The target is a PAS protein from the Pseudomonas syringae group.

Target sequence: MPIMNGYDMTSALRTHESVTEQPRCPVWGFTANAQPDEIERCRAAGMDDCLFKPISLSMLSERLTAISPLARAHPPFSLDSISSLTGNRPEMVERLITQLQHSNHEDRLVLARLMPDNDRIETRELAHRIKGAARIISAASVVRACDALELACEPDVPDEHFHTCKQIVELAMIELEDALMLQQAKT

Starting minibinder: SLRPERITERELERKVGSREFRTLIIQSAVLMRPLGIDERTIIFDLDHNHLVRIDPNEDRFTLYRS

Backbone model:
């Protein structure tokens, strides 16, 4: 009896979806073999992506963000929502950006030290504060990451989830920090 | 030919030997909710012939065995 491999299983899934008019299920391959022929085999079988070992959380986040309906084609931050706060004065905008950059950096350093054993209450409170600041400048990736971390601070949530959500907040805050620095350099 | 089994995260730890693959599955499930990805997604470890389906709105996975 032949053993069906994942390429054959994916091809069969695609046929089944077509016959039954089911929505296409995303299928990703995961392999240590990064040769071009492996990529083509995955594509030919009907896979939507091929991920390569080892994969970092940063790389995984990038791949999932690319297919996210919430993250598609938006900037790391926006100043549109703060025009009333600053009166459209450039010097006031620059001061606000500088204060947010400093706050973001300091909060990220504090977050890096917090652990699931003893710091879940403090982490949830910090995530709430980071989220509030991020909303001022429409840093949606930071806001969503903080929402997830707040949930991961519940006592019943495994430590691995807490660590993952914390790292996702840290990655989003690094992206925001880099974007804010680039904005300042242009002035 | 494929035999689906609904499993918890703890069962995933016991039934899937590849730590890299388990970590990928767990991290993907954690990431999908804040990203608004509500589609069930299959990840296939091509080196070990393991298929796992993630449902972002559930705390379970589906392990497929041939």
């Amino acid at each position: 009896m032949p053993i069906m491999n994942g390429y054959d299983m994916t091809s069969a899934l695609r046929t089944h979806e077509s016959v039954t008019e089911q929505p296409r299920c995303p299928v990703w391959g995961f392999t240590a073999n990064a040769q071009p022929d492996e990529i083509e085999r995955c594509r030919a079988a009907g896979m939507d992506d091929c991920l390569f070992k080892p994969i970092s959380l940063s790389m995984l986040s990038e791949r999932l963000t690319a297919i996210s309906p919430l993250a598609r084609a938006h900037p790391p931050f926006s100043l549109d929502s703060i025009s009333s706060l600053t009166g459209n004065r450039p010097e006031m905008v620059e001061r606000l950006i500088t204060q947010l950059q400093h706050s973001n950096h300091e909060d990220r350093l504090v977050l890096a030290r917090l652990m699931p054993d003893n710091d879940r209450i403090e982490t949830r409170e910090l995530a709430h504060r980071i989220k509030g600041a991020a909303r001022i400048i429409s840093a949606a990736s930071v806001v969503r990451a903080c929402d997830a971390l707040e949930l991961a601070c519940e006592p019943d949530v495994p430590d691995e989830h807490f660590h993952t959500c914390k790292q996702i907040v840290e990655l989003a805050m690094i992206e925001l920090e880099d974007a804010l620095m680039l904005q300042q350099a242009k002035t | 030919s494929l035999r689906p089994e609904r499993i918890t995260e703890r069962e995933l730890e016991r039934k899937v030997g590849s730590r890299e693959f388990r970590t990928l599955i767990i991290q993907s499930a954690v990431l999908m909710r804040p990203l608004g990805i509500d589609e069930r997604t299959i990840i296939f470890d091509l080196d070990h012939n393991h298929l796992v389906r993630i449902d972002p709105n559930e705390d379970r996975f589906t392990l497929y065995r041939s």

All structures and binding outcomes here are computed predictions, not experimental measurements.

Round 1. With methionine in place of the binder's Leu2, predicted binding stays about level. Either side chain reaches from the binder's N-terminal loop to rest on target Met9. The two are similar in size and both hydrophobic, which probably makes them interchangeable here. The starting design remains the baseline.

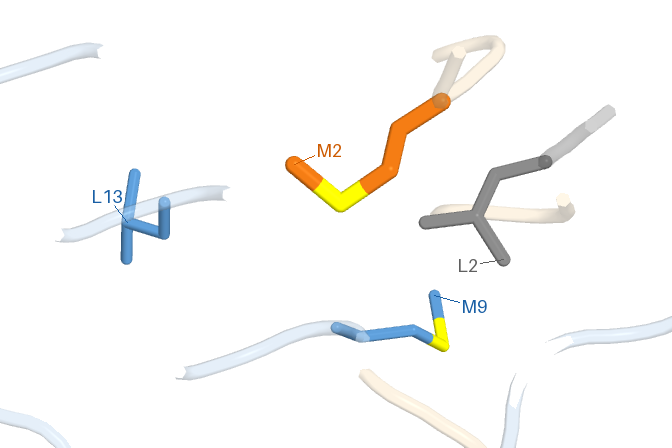
Methionine in place of Leu2 near target Met9 and Leu13, with the old side chain gray, the new one orange and target residues blue. These views use one predicted model apiece and draw its polar contacts as dashes; the discussion ignores those that don't recur across predictions.

Round 2. In this model, methionine in place of Leu31 appears to leave the binder no better or worse at binding the target. From the binder's second helix, leucine nestles among target Leu57, Leu60, Ser61, Leu64 and Ile168. Methionine keeps these neighbors and adds target Thr164, suggesting that this largely hydrophobic patch accepts a more flexible nonpolar chain without rewarding it. Leucine stays.

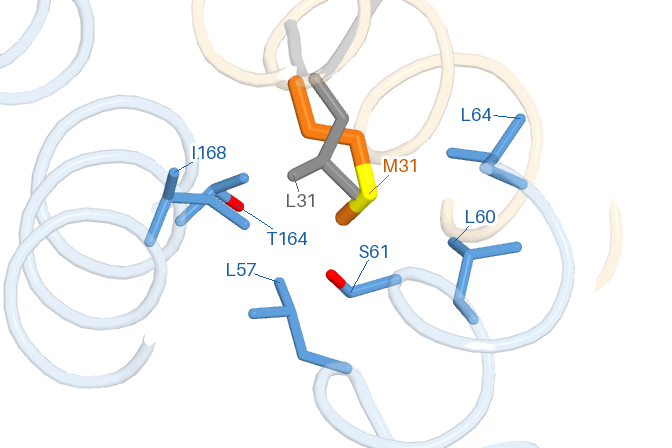
Methionine in place of Leu31, with target Leu57, Leu60, Leu64, Thr164 and Ile168.

Round 3. For tyrosine in place of binder Thr23 together with lysine in place of Leu31, predicted affinity is severely compromised. Threonine only grazes target Glu160 in the baseline, whereas leucine occupies the hydrophobic patch. The variant cannot be placed reliably, so its contacts are unknown. Burying a charge among the target's leucines is a likely cause, although the tyrosine could contribute. Neither change is kept.

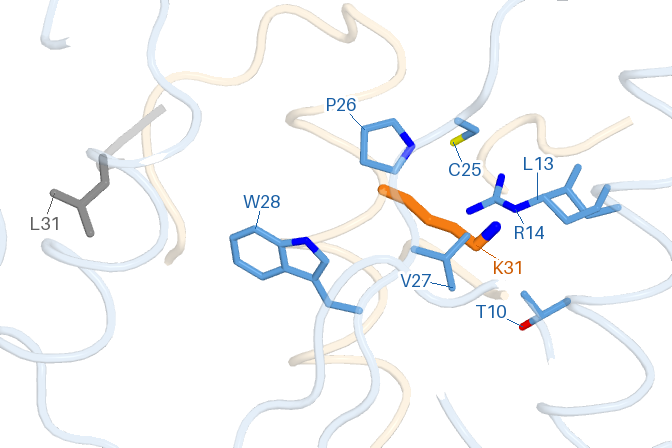
Lysine in place of Leu31, with the variant overlaid on the earlier design's pose and target Leu13, Cys25, Pro26, Val27 and Trp28 drawn.

Round 4. Arginine in place of binder Gln27 plus methionine in place of Leu35, against the baseline: roughly a tie in predicted binding. Both positions lie in the second helix. Arginine retains glutamine's contacts with target Leu57 and Thr164 and adds a hydrogen bond to Gln167. Methionine still meets target Leu64 and Ser68 but loses Thr65. The new hydrogen bond may do little more than replace one to water, or the changes may offset each other. The baseline stands.

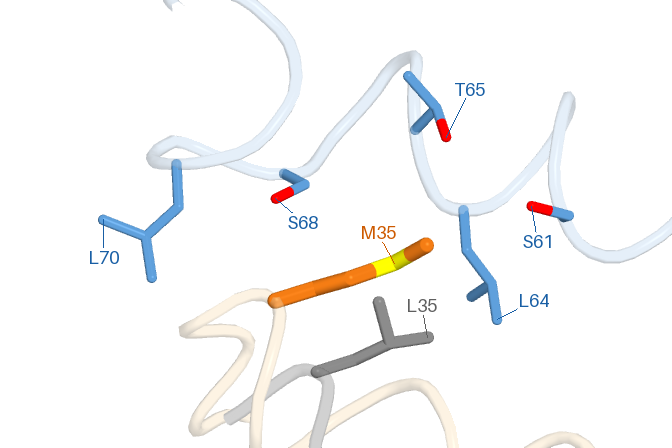
Methionine in place of Leu35, with target Leu64, Thr65 and Ser68.

Round 5. Should threonine be adopted in place of binder Ile42, the target is expected to be held about equally tightly. This position on the binder's second strand trades side-chain contacts with target Cys25 and Val27 for Leu13. Its backbone hydrogen bonds to target Pro26 and Trp28 persist. Threonine is beta-branched like isoleucine and suits a strand, which may explain the tolerance. Isoleucine is retained.

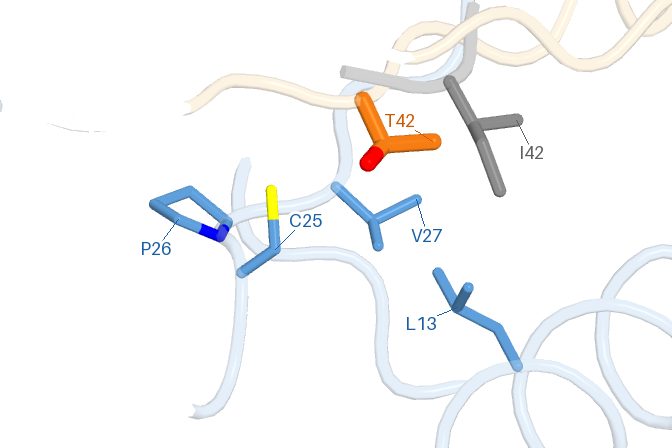
Threonine in place of Ile42, with target Leu13, Cys25, Pro26 and Val27.

Round 6. With glutamine in place of binder Leu46, computed binding holds roughly steady. In the loop after the second strand, leucine lies against target Tyr7, Gly29 and Thr31. Glutamine keeps only Thr31 of these, but preserves the backbone hydrogen bond to target Phe30. The main chain seems to matter more here than hydrophobic packing. The change is set aside.

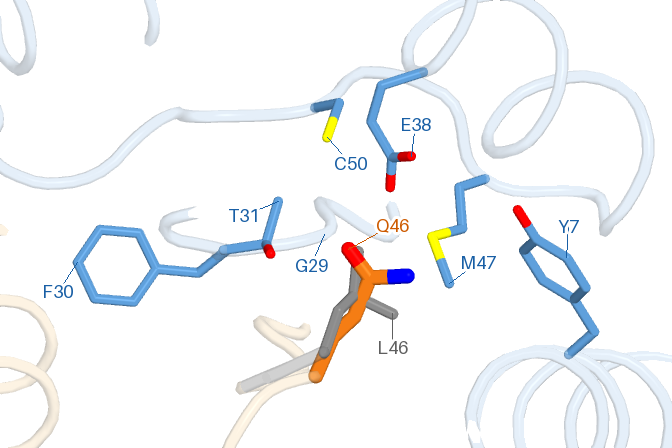
Glutamine in place of Leu46, with target Tyr7, Gly29, Phe30 and Thr31.

Round 7. As modelled, isoleucine in place of Phe21 and valine in place of Met32 leave the binder far worse at binding the target. In the baseline these second-helix residues touch target Phe30 and Leu64, respectively. No trustworthy bound arrangement emerges for the variant. Both replacements are smaller and beta-branched, so they may remove packing and also destabilize the helix, but their effects cannot be separated. Both are dropped.

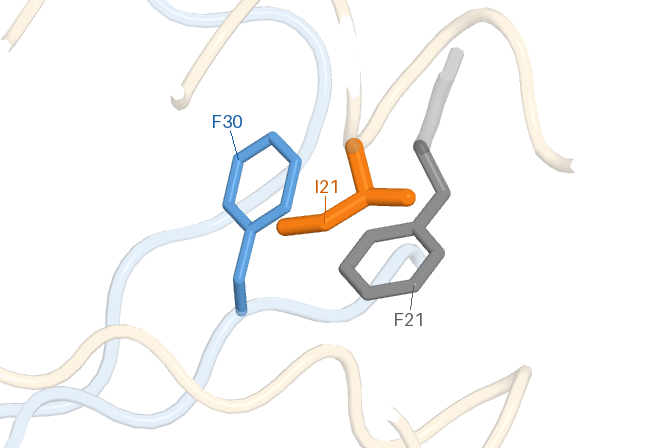
Isoleucine in place of Phe21, with target Phe30.

Round 8. For threonine in place of binder Ser1 along with asparagine in place of Phe44, predicted affinity is greatly reduced. The terminal serine has no lasting contact with the target. Phenylalanine, on the second strand, rests against target Gly6 and Met9 while its backbone pairs with Trp28 and Phe30. The variant's placement is too uncertain to read contacts from. Exchanging a large ring for a small polar group that favors strands less is the likelier cause, though it is not tested alone. The baseline is unchanged.

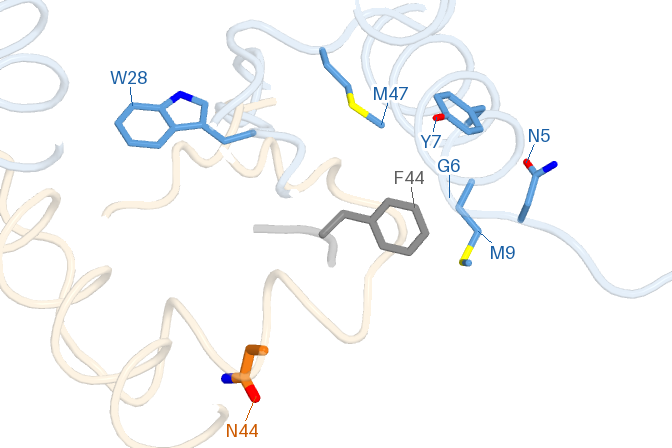
Asparagine in place of Phe44, with the variant overlaid on the earlier design's pose and target Gly6, Met9, Trp28 and Met47 drawn.

Round 9. Isoleucine in place of binder Glu39, compared with the baseline, gives neither design a clear edge in predicted binding. Both residues touch target Pro26 from the loop leading into the second strand. Since an acid and a hydrocarbon fare alike, the contact apparently does not depend on charge. Glutamate stays.

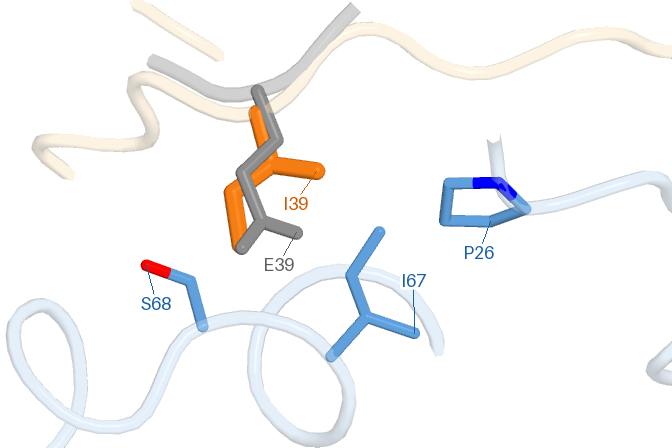
Isoleucine in place of Glu39, with the old binder overlaid on the new pose and target Pro26, Ile67 and Ser68 drawn.

Round 10. If isoleucine is used in place of binder Leu51, the predicted grip on the target is much the same. From the third strand, leucine contacts target Met9, and isoleucine reaches Leu13 as well. Either isomer seems to cover this nonpolar surface adequately, and the added contact brings no evident benefit. The starting design is still the baseline.

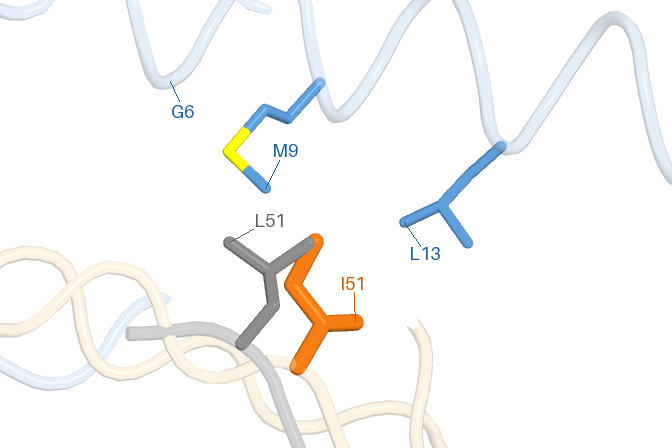
Isoleucine in place of binder Leu51, with target Gly6, Met9 and Leu13.

Round 11. With valine in place of binder Pro34, predicted binding rises sharply. Near the end of the second helix, proline leans on target Arg144 and Ala148. Valine instead fits against target Ser141, Ala145 and Ile168, keeping the backbone hydrogen bond to Arg144. The backbone of binder Arg33 now bonds to that arginine too, although some packing elsewhere is lost, including binder Leu35 against target Leu64.

Valine plausibly extends the hydrophobic contact around target Ile168, which binder Leu31 also touches. It also supplies the backbone amide hydrogen that proline lacks, which may let the helix end settle more favorably. This variant becomes the baseline.

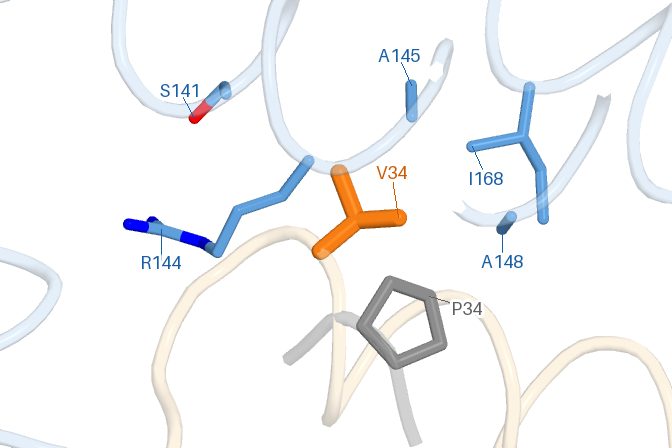
Valine in place of Pro34, with target Ser141, Arg144, Ala145, Ala148 and Ile168.

Round 12. In the model, methionine in place of Glu20 makes the binder neither better nor worse than the new baseline. Glutamate, early in the second helix, lies against target Phe30 and Lys53. Methionine does likewise and also reaches target Pro54. A long side chain seems able to provide this packing with or without a negative charge. The change is not carried forward.

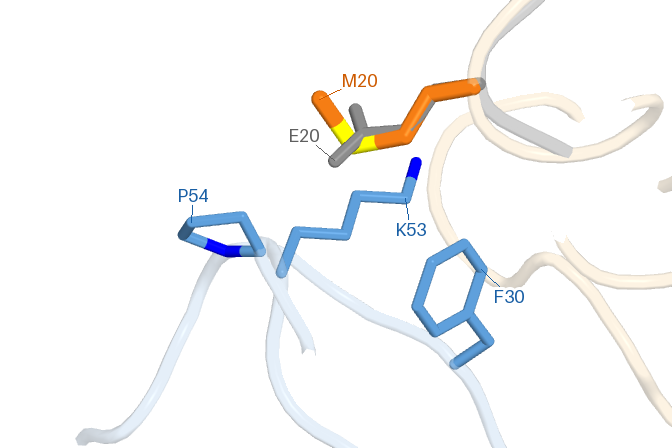
Methionine in place of Glu20, with target Phe30, Lys53 and Pro54.

Round 13. For valine in place of binder Leu46, computed affinity is essentially unaltered. In the current baseline, leucine touches target Gly29, Thr31 and Met47, while valine touches Tyr7, Phe30 and Thr31. Neighboring binder Asp47 loses its hydrogen bond to target Thr31. As with glutamine, the backbone bond to target Phe30 survives, supporting the idea that this side chain is secondary. Leucine remains.

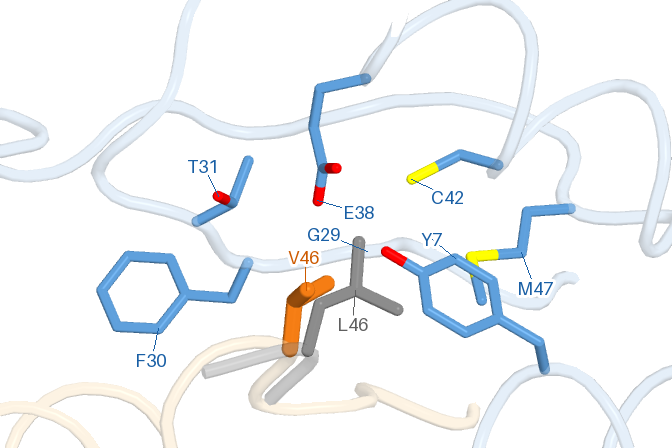
Valine in place of Leu46, with target Tyr7, Gly29, Phe30, Thr31 and Met47.

Round 14. Arginine in place of binder Val34 plus tyrosine in place of Ile42, against the baseline: the advantage in predicted binding goes to the baseline. Arginine keeps target Ala145 and Ile168, reaches Ala172 and forms a salt bridge with Glu175. However, it gives up target Ser141, and binder positions 33 and 34 both lose their backbone bonds to target Arg144.

Tyrosine preserves isoleucine's strand pairing and its current contacts with target Leu13, Cys25 and Val27. That points toward the arginine, whose bulk and positive charge may push target Arg144 away, but a cost from the larger ring cannot be excluded. Neither change is kept.

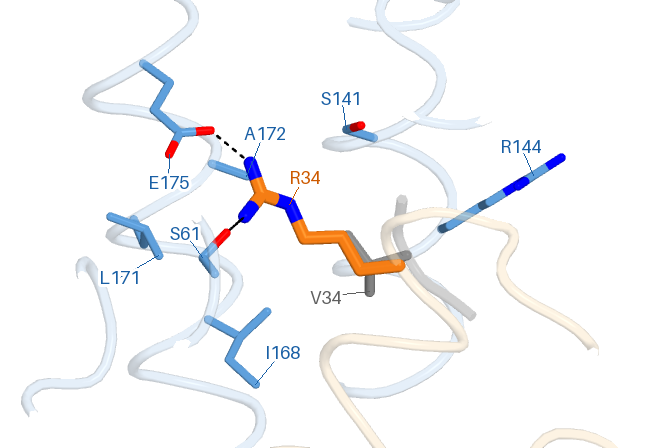
Arginine in place of Val34, with target Ser141, Arg144, Ile168, Ala172 and Glu175.

Round 15. Should tyrosine stand in place of binder Phe21, the target is predicted to be held about as firmly. Either ring meets target Phe30, and no other contacts shift. The aromatic packing is preserved, and the added hydroxyl appears neither to help nor to interfere. Phenylalanine stays.

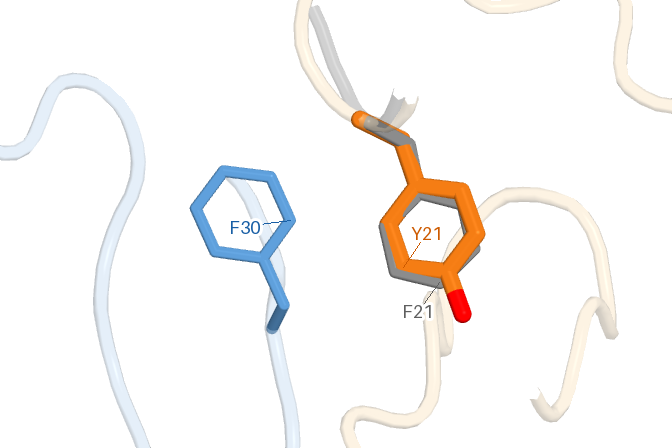
Tyrosine in place of Phe21, with target Phe30.

Round 16. With proline in place of binder Arg40 and leucine in place of Thr41, predicted binding rises. Proline, in the loop just before the second strand, keeps arginine's contact with target Cys25. On the strand, threonine touches only target Trp28, whereas leucine spans Pro26 and Trp28. Elsewhere, binder Ile26 gains contact with target Glu160. Leucine may cover the two target rings better, and proline may stiffen the approach to the strand, but neither can be credited separately. Both changes enter the baseline.

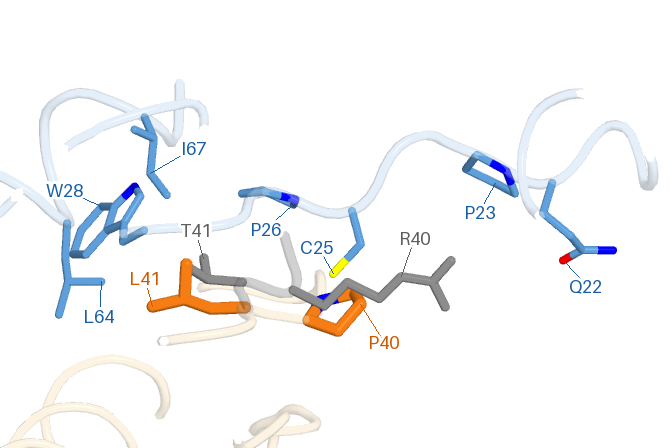
Proline in place of Arg40 and leucine in place of Thr41, with target Cys25, Pro26 and Trp28.

The best design overall carries Val34, Pro40 and Leu41, and is predicted to bind far better than the start, with a confidently modelled interface.

Final sequence: SLRPERITERELERKVGSREFRTLIIQSAVLMRVLGIDEPLIIFDLDHNHLVRIDPNEDRFTLYRS

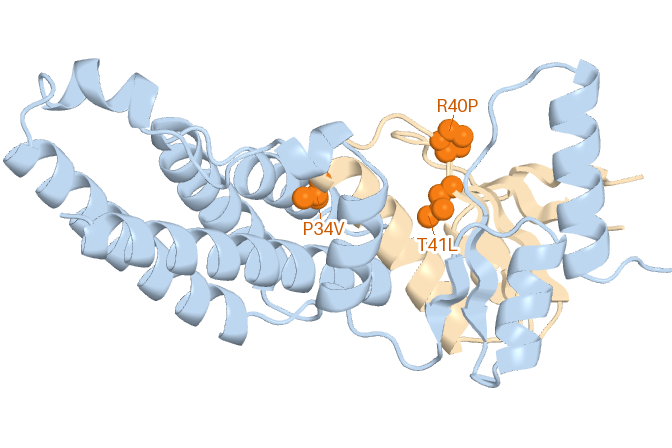
The whole final complex, with the target pale blue, the binder pale orange and the side chains that differ from the start as orange spheres.

The predictions favor a binder that lays a hydrophobic helix face against the target's helices and pairs a strand with target Pro26, Trp28 and Phe30. On the binder's helix, position 31 suits leucine or methionine, facing target Leu57, Leu60, Leu64 and Ile168. Position 21 suits an aromatic ring against target Phe30. The clearest single preference is for valine over proline at binder position 34, where a compact nonpolar side chain meets target Ala145 and Ile168 while the backbone bonds to Arg144.

Along the binder's strand, the predictions favor Pro40 and Leu41 as a pair, and probably a large hydrophobic residue such as phenylalanine at 44. Binder positions 42 and 46 tolerate some variation with their backbone bonds intact, and positions 2, 20, 39 and 51 accept the alternatives tried. Binder Asp45 and Asp47 form salt bridges with target Lys53, though their importance is untested.

The changes to avoid, each inferred from a paired variant, are lysine at binder position 31, arginine at 34, a small polar residue at 44, and smaller beta-branched residues at 21 and 32 together. An extra hydrogen bond or salt bridge does not guarantee better predicted binding, which appears to depend more on well-fitted nonpolar packing and preserved backbone hydrogen bonds.